# Reshaping a nanobody against a bacterial AIG2-like protein

A glycine sits in a loop just ahead of a helix, with no side chain to cover the backbone around it. It belongs to our target, a bacterial gamma-glutamylcyclotransferase AIG2-like domain-containing protein. The binder is a 118-residue nanobody.

Target sequence: MTAATVYLFSYGTLQDKAVQLANFGRELSGSADAMPGYEQSWVEITDPDVLATSGKTHHPILRPGSENSAPISGTVFQITPEELAAADSYEVSDYKRVSVVLQSGIEAWVYVSA

Starting nanobody: QVKLEESGGGLVQAGGSLRLSCAASGRTSEIFSIGWFRQTPGKERELVAAIVLINGYTHYADSVKGRFTISRDNAKSTVYLQMNSLKPEDTAVYYCAAFVIPPDEAYWGPGTQVTVSS

In silico complex, binder last:
């Protein structure tokens, strides 16, 4: 009996295999997909040490868009419910987890603006 | 936002040991995992070891298994990399990284040089 899986849509660094290994201890099974109904915006990075070391000035956040918003490109991953629960147990003040239907028709979890 | 500060790098003879520290500050409750990466000139950064903070799961690159140990201090937002039986090929700049899910981003420290003399 194969363990149950859930889908998680990622539009950021989890798409890098080294990040998958760091966060989940394994490379994840994933495929390209897109999420309608949301718009990508950006949160400014203001800490000077973070700016100096990361090279990034902003990081992405998804907010509700309109029916005419272009789909957000990303990757849908198959993960376990235990892996999803681990991600959920961290308090991230700017984000919440919602279920969406991706452009492919897959129903997936995604973290969006709270 | 997360700030990372590495320490513990330096020069060591082959066969020796070093202990690297990665101190995290800022929104540390948002960190999902902390990893150590290393980079030599002309190569991409390679993952060395990582720890998932909620459950303590660890991952090691094959090249360091049995020699390096990642650990954390629960009372402090600090992660350690104990490097034993060091080899000249372990020479690199070592970076710690904090991974946040969401927004599915990484925060990097400035790096610390480790040099292993033959």
């Amino acid at each position: 009996m194969t363990a149950a899986t859930v889908y998680l849509f990622s539009y950021g660094t989890l798409q890098d295999k080294a990040v998958q290994l760091a966060n989940f201890g394994r490379e994840l099974s994933g495929s390209a997909d897109a999420m309608p109904g949301y718009e990508q915006s950006w949160v400014e990075i203001t800490d000077p040490d973070v700016l100096a070391t990361s090279g990034k000035t902003h990081h992405p956040i998804l907010r509700p868009g309109s029916e005419n918003s272009a789909p957000i490109s990303g990757t849908v991953f198959q993960i376990t419910p235990e892996e999803l629960a681990a991600a959920d147990s961290y308090e991230v003040s700017d984000y919440k987890r919602v279920s969406v239907v991706l452009q492919s028709g897959i129903e997936a979890w995604v973290y969006v603006s709270a | 936002q997360v700030k990372l500060e590495e320490s513990g790098g330096g020069l060591v003879q082959a066969g020796g040991s070093l202990r690297l520290s990665c101190a995290a500050s800022g929104r540390t409750s948002e960190i999902f995992s902390i990893g150590w990466f290393r980079q030599t000139p002309g190569k991409e950064r390679e993952l060395v070891a990582a720890i998932v903070l909620i459950n303590g799961y660890t991952h090691y690159a094959d090249s360091v298994k049995g020699r390096f140990t990642i650990s954390r201090d629960n009372a402090k937002s600090t992660v350690y990399l104990q490097m034993n039986s060091l080899k000249p090929e372990d020479t690199a700049v070592y970076y710690c990284a904090a991974f946040v899910i969401p927004p599915d981003e990484a925060y990097w420290g400035p790096g610390t040089q480790v040099t292993v003399s033959s």

Numbering runs sequentially along each chain, without an antibody scheme. Initially, the binder's CDR3 loop reaches that glycine, G12, and the target's Y95 and Y111, while CDR1 and CDR2 meet target N23 and Y90.

Nothing here is measured in a lab: every structure and outcome is a computed prediction. Each design makes replacements in the parent sequence, meaning the best one so far.

## S29N+F32I+S33R+F99I

Binder S29 grazes target Y90 and E91, and F32 rests against N23, A86, A87 and Y90. Binder S33 hydrogen-bonds to target A22 and N23, which the binder's F99 also covers.

For this variant, predicted binding deteriorates sharply. No reliable pose emerges, so contacts cannot explain the loss, though disturbing so much around target N23 may contribute.

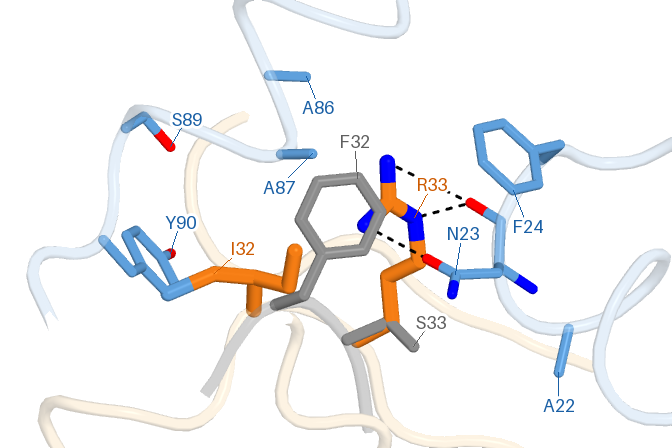
F32I+S33R near target A22, N23 and Y90, with old side chains gray, new ones orange and target residues blue. Each close-up shows one of several predicted models, with close polar atoms joined by dashes; the description keeps to bonds found in a majority of the models.

## E30R+S33D+I101V+P102I

Binder E30 touches target V92, and S33 bonds to A22 and N23. In CDR3, I101 meets target N23, F24 and Y111, while P102 meets V92, Y95 and Y111.

Following these replacements, modelled binding is greatly reduced. The complex is too uncertain to separate the charge changes from the altered loop.

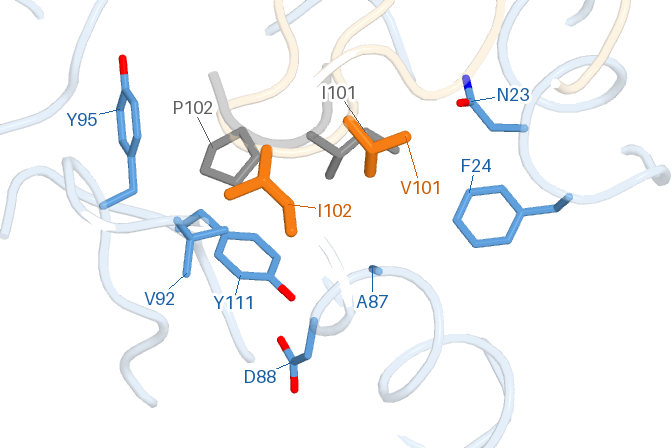
P102I+I101V beside target F24, V92, Y95 and Y111.

## I31V+F32V+S33A+D104M

The three CDR1 residues lie around target N23 and Y90. Binder D104 hydrogen-bonds to target S10, T13 and the backbone from G12 to L14.

Versus the parent sequence, this variant is predicted to be a far weaker binder. It has no dependable placement. Methionine cannot reproduce aspartate's side-chain hydrogen bonds, which makes it one plausible cause.

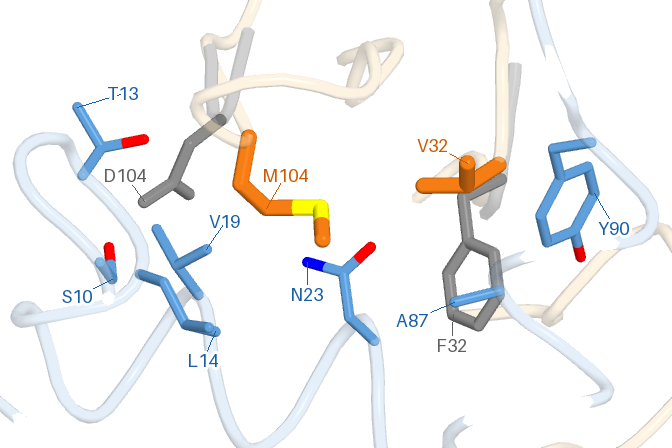
D104M+F32V with target S10, T13, N23 and Y90.

## S29N+P102M+D104H

Binder S29 skims target Y90 and E91, P102 sits against V92, Y95 and Y111, and D104 holds the G12 loop.

For this variant, computed binding deteriorates. N29 stays peripheral, M102 keeps only target Y111, and H104 touches G12 without any hydrogen bonds. Losing that polar network probably matters, although the thinner packing at 102 could too.

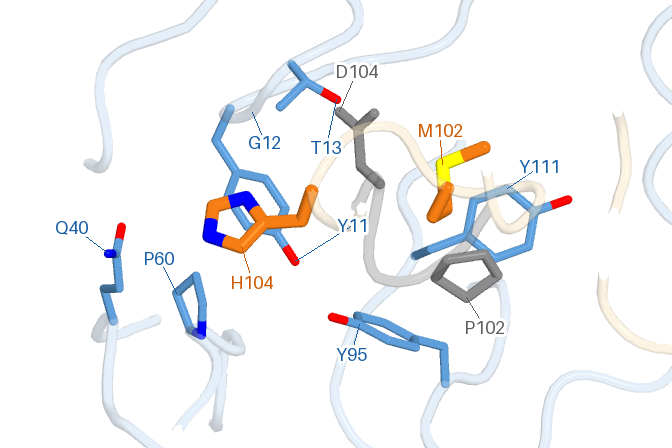
D104H+P102M near target G12, T13, Y95 and Y111.

## F32L+I101R+Y107F

Binder F32 lies between target N23 and Y90, I101 contacts N23, F24 and Y111, and Y107 leans on V50.

Following these replacements, predicted binding falls steeply. The new contacts cannot be trusted, but a charged arginine may be hard to accommodate among aromatic rings.

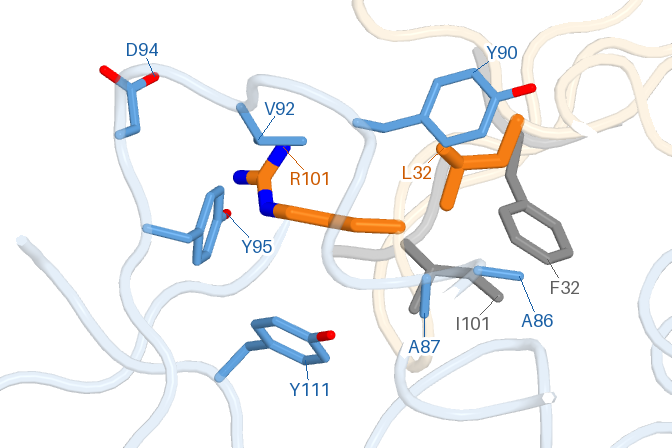
I101R+F32L laid onto the parent's pose, near target A87, Y90, Y95 and Y111.

## S29Q+F99G+I101V+A106P

Binder F99 covers target V19, A22 and N23, and I101 reaches F24 and Y111. The binder's S29 and A106 make only glancing contact.

Versus the parent sequence, this variant is expected to bind much more weakly. No convincing complex forms. Glycine removes a whole ring and proline restricts the backbone, so CDR3 may lose both surface and shape.

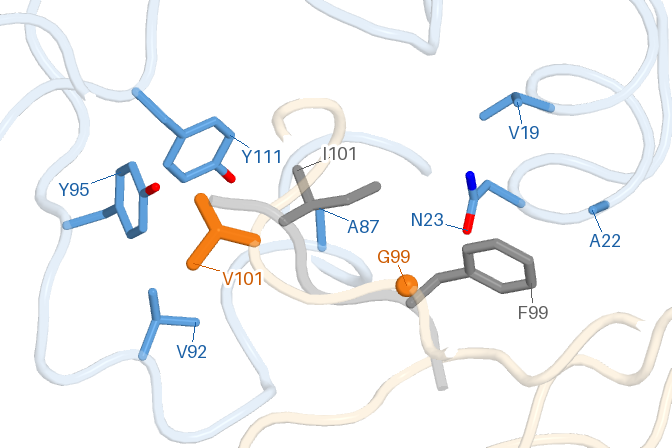
I101V+F99G with target V19, A22, N23 and Y111.

## L53Y+F99Y+D104E

Binder L53 brushes target Y90, F99 lies along the helix carrying N23, and D104 bonds to the G12 loop.

For this variant, modelled binding deteriorates. Both tyrosines keep their predecessors' contacts. E104 still reaches target S10, G12 and L14, but its side chain no longer bonds to T13. Glutamate's extra carbon may fit this loop less well.

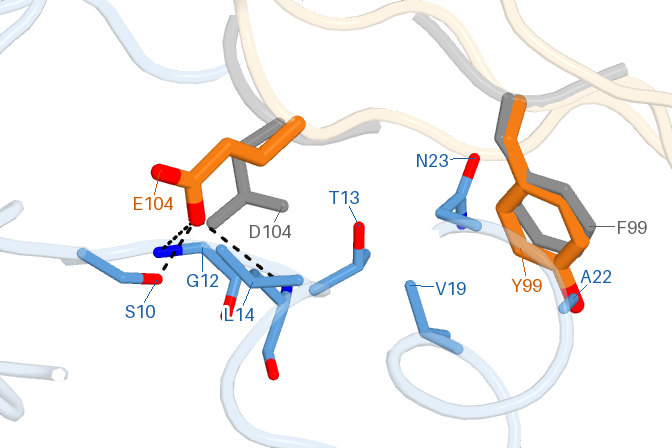
D104E+F99Y beside target S10, G12, T13 and N23.

## P103N

Binder P103 rests against the target's H59 and Y95.

Following P103N, predicted binding is essentially unaltered. Asparagine gains a hydrogen bond to target Y95 but leaves H59, and binder D104 loses a bond to T13. These shifts may cancel out, and the starting design remains the parent sequence.

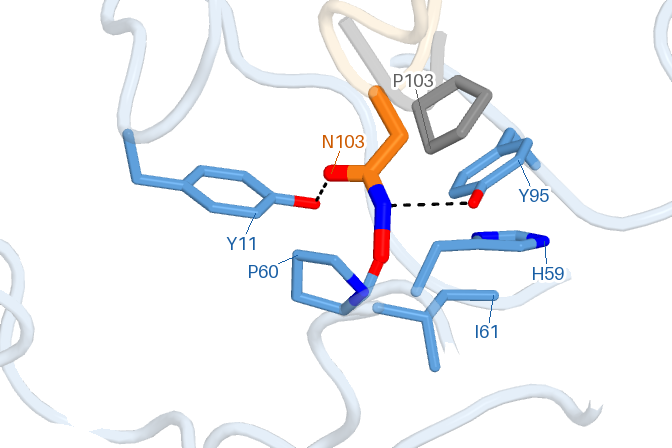
P103N near target H59, P60 and Y95.

## F32W+I54H+I101M

Binder F32 and I54 both make backbone hydrogen bonds to target Y90, while I101 touches N23, F24 and Y111.

Versus the parent sequence, this variant is predicted to be about as good a binder, and it is not kept. W32 preserves the ring's packing and bonds to target N23's backbone, H54 meets A86 and Y90, and M101 loses Y111. There appears to be room for a larger aromatic at 32.

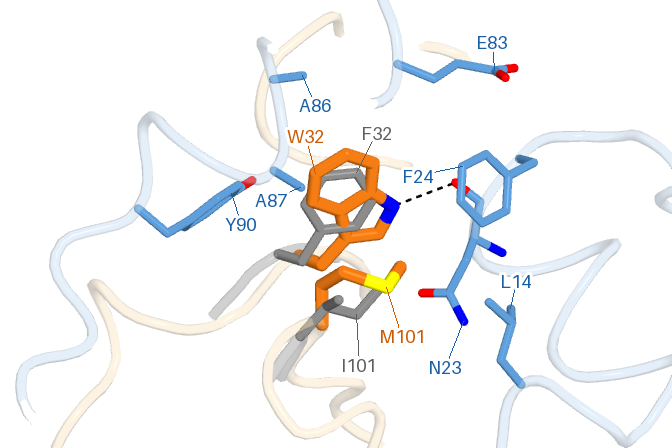
F32W+I101M among target N23, F24, A87 and Y90.

## P103A

Alanine replaces the binder proline that touches target H59 and Y95.

For the P103A variant, predicted binding improves, making it the new parent sequence. A103 retains only Y95, but its neighbors gain: V100 reaches target V92, I101 reaches A87, and D104 bonds to the Y11 backbone while giving up T13's side chain. Removing proline's constraint probably lets CDR3 settle more comfortably.

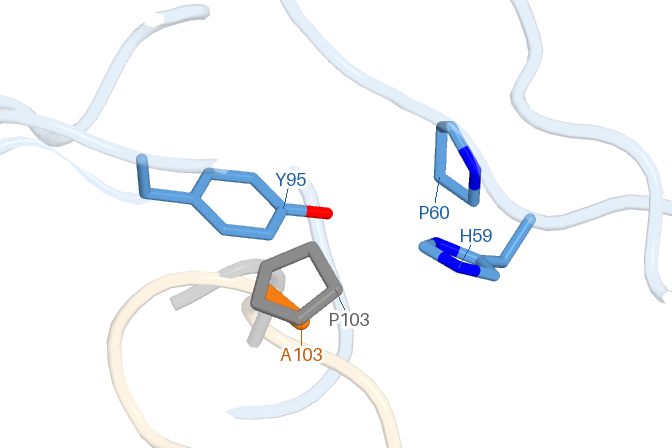
P103A beside target H59, P60 and Y95.

## P102I

The adjacent binder proline, P102, contacts target V92, Y95 and Y111.

Following P102I, computed binding is about the same, so the parent sequence stays. Isoleucine keeps those partners and adds target A87 and Y90. The patch seems to accept a larger hydrophobic group, although the added contact brings no clear benefit.

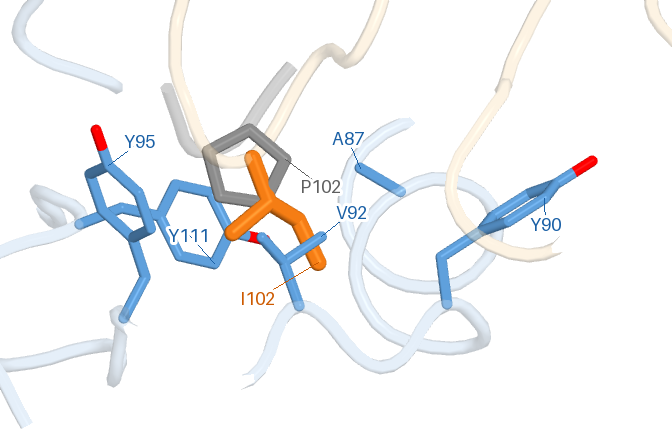
P102I with target A87, Y90, V92, Y95 and Y111.

## R27F+I31L+V52M+D104E

Binder R27 forms a salt bridge with target D94, I31 grazes Y90, V52 touches N23, and D104 grips the G12 loop.

Versus the parent sequence, this variant is a much weaker binder in the prediction. L31 bonds to target Y90 and M52 adds F24, but F27 has no lasting contact and E104 misses the Y11 backbone. The lost salt bridge and the longer acid are both plausible causes.

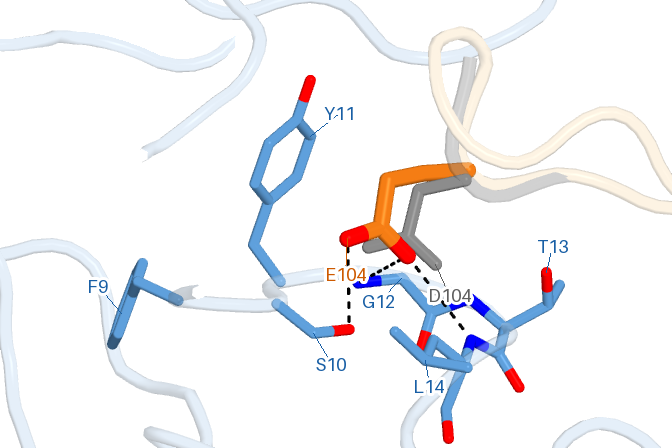
D104E against target S10, Y11, G12, T13 and L14.

## I54L+Y57R+P102I+E105T

Binder I54 contacts target Y90, Y57 touches G25, and P102 meets V92, Y95 and Y111. Binder E105 pairs with target K56 and rests on P60.

For this variant, modelled binding improves, and all four replacements enter the parent sequence. I102 again adds target A87 and Y90, and T105 meets target H59, while L54 and R57 largely disengage. Since P102I alone changes little, the gain presumably needs at least one companion, but the contacts do not reveal which.

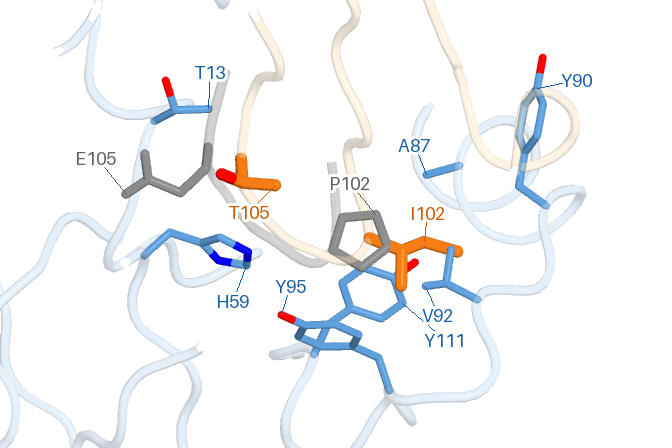
P102I+E105T near target H59, A87, Y90 and Y95.

## V100I

Binder V100 now only just reaches target V92.

Following V100I, predicted binding is effectively unaltered, and the parent sequence stands. Isoleucine sits more fully against V92, but one extra carbon apparently adds too little to matter here.

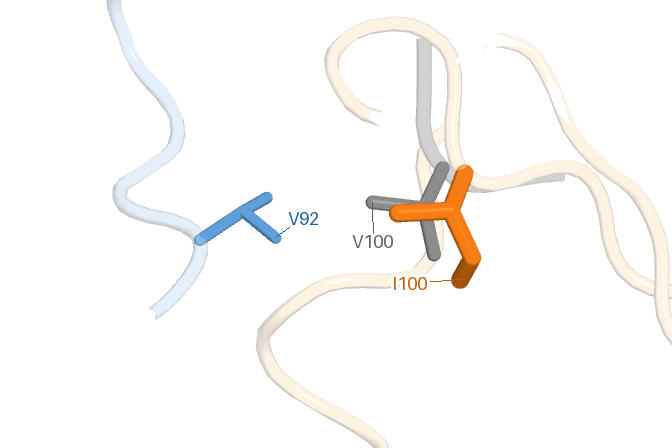
V100I beside target V92.

## F32N+S33D+D104L+Y107T

Binder F32 lies against target N23, A86 and Y90, and S33 bonds to N23. Binder D104 holds the G12 loop, while Y107 skims target H59.

Versus the parent sequence, this variant is expected to be a far weaker binder. N32 keeps only target Y90, D33 touches N23 without bonding, and T107 loses contact. L104 meets target Y11 and Y95, retaining only a backbone bond to T13. The likely problem is mismatched chemistry: a polar group where a ring packed, and a hydrocarbon where an acid bonded.

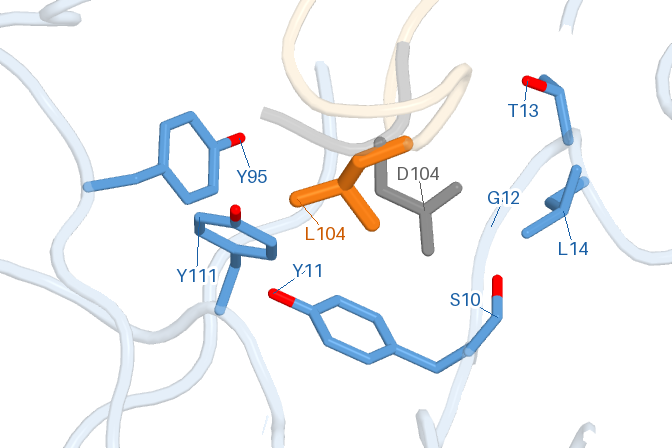
D104L among target S10, Y11, T13 and Y95.

## N55D

Binder N55, in CDR2, has no consistent contact with the target.

For the N55D variant, computed binding persists roughly unchanged, and the replacement is dropped. Aspartate finds no partner either, so its charge is probably too distant to matter.

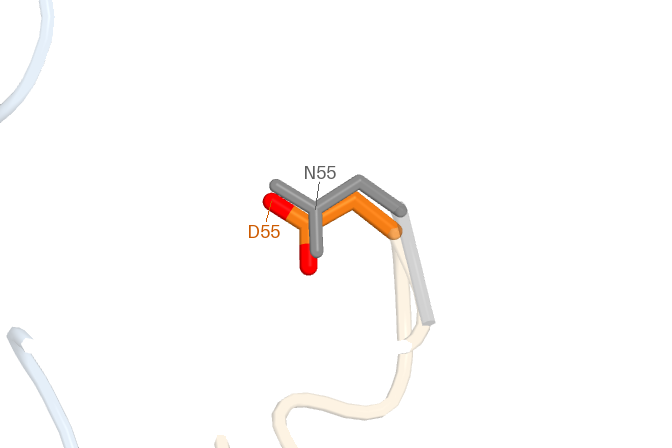
N55D, with no target residue close enough to draw.

## L53Q

Binder L53 also lacks a steady partner in the current parent sequence.

Following L53Q, modelled binding is much as before, so the parent sequence is retained. Glutamine merely brushes target Y90, suggesting an edge position that tolerates a polar side chain.

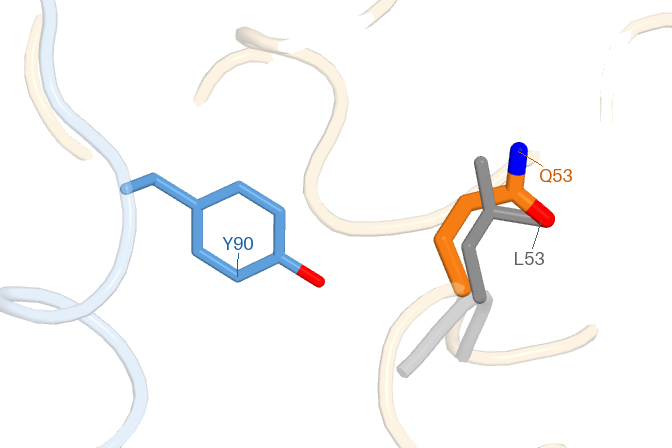
L53Q near target Y90.

## V100I+A103P+T105I

Binder V100 grazes target V92, A103 touches Y95, and T105 rests on the target's H59.

Versus the parent sequence, this variant is predicted to be the weaker binder. P103 and I105 keep the same partners, but I100 loses target V92, F99 loses N23 and I102 loses Y90. Restored proline may pull the loop out of position, consistent with the P103A result, though T105I could contribute.

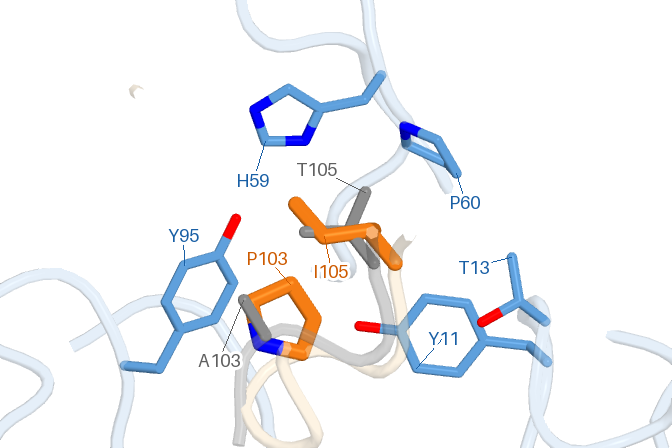
T105I+A103P with target H59, P60 and Y95.

## S33A+L53Q+V100I

Binder S33 hydrogen-bonds to target N23, L53 has no stable contact, and V100 lightly touches V92.

For this variant, predicted binding improves, and all three replacements are kept. A33 nestles against target N23, Q53 brushes Y90, I100 presses on V92, and binder L54 gains A86. L53Q and V100I each change little alone, so the gain may come from alanine's fit or from the combination.

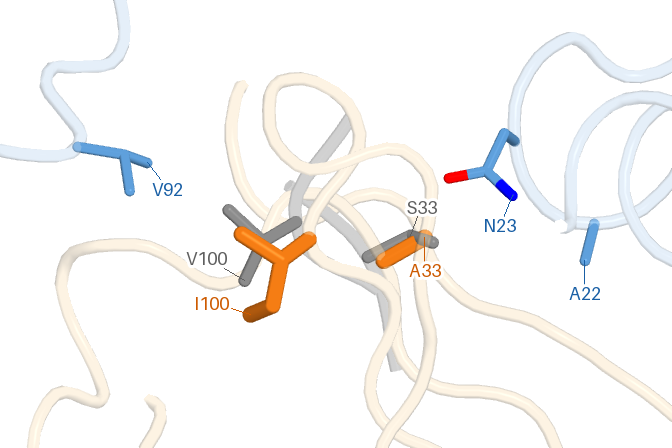
S33A+V100I beside target A22, N23 and V92.

## What the predictions favor

The best design overall is that last one, carrying S33A+L53Q+I54L+Y57R+V100I+P102I+P103A+E105T. It is predicted to bind far better than the starting nanobody, with moderate confidence in the modelled interface.

Final nanobody: QVKLEESGGGLVQAGGSLRLSCAASGRTSEIFAIGWFRQTPGKERELVAAIVQLNGRTHYADSVKGRFTISRDNAKSTVYLQMNSLKPEDTAVYYCAAFIIIADTAYWGPGTQVTVSS

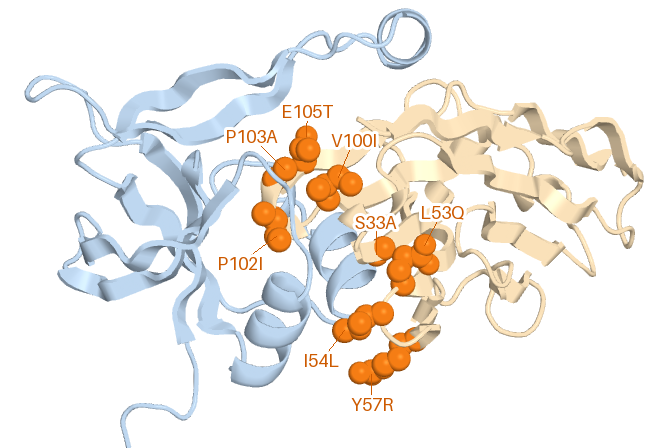
The final complex, with the target pale blue, the binder pale orange and side chains that differ from the start as orange spheres.

The predictions favor a short acid at binder position 104, where aspartate hydrogen-bonds to target S10 and the backbone from Y11 to L14. Backbone amides at the start of a helix are a classic home for a carboxylate. Every design replacing D104 fares worse, even with glutamate, although each also carries other replacements.

Around that anchor, the favored interface is mostly hydrophobic. Aromatic rings at binder positions 32 and 99 flank target N23, and isoleucines at 100 to 102 cover target F24, A87, Y90, V92, Y95 and Y111. Alanine suits binder position 103, the only replacement to help on its own, and small residues fit at 33 and 105. Positions 53 and 55 tolerate the polar replacements tried.

The predictions argue against proline at 103 and against lengthening or removing the acid at 104. More tentatively, because the evidence comes from combined replacements, they disfavor giving up the rings at 32 and 99 or placing a charge at 33 or 101.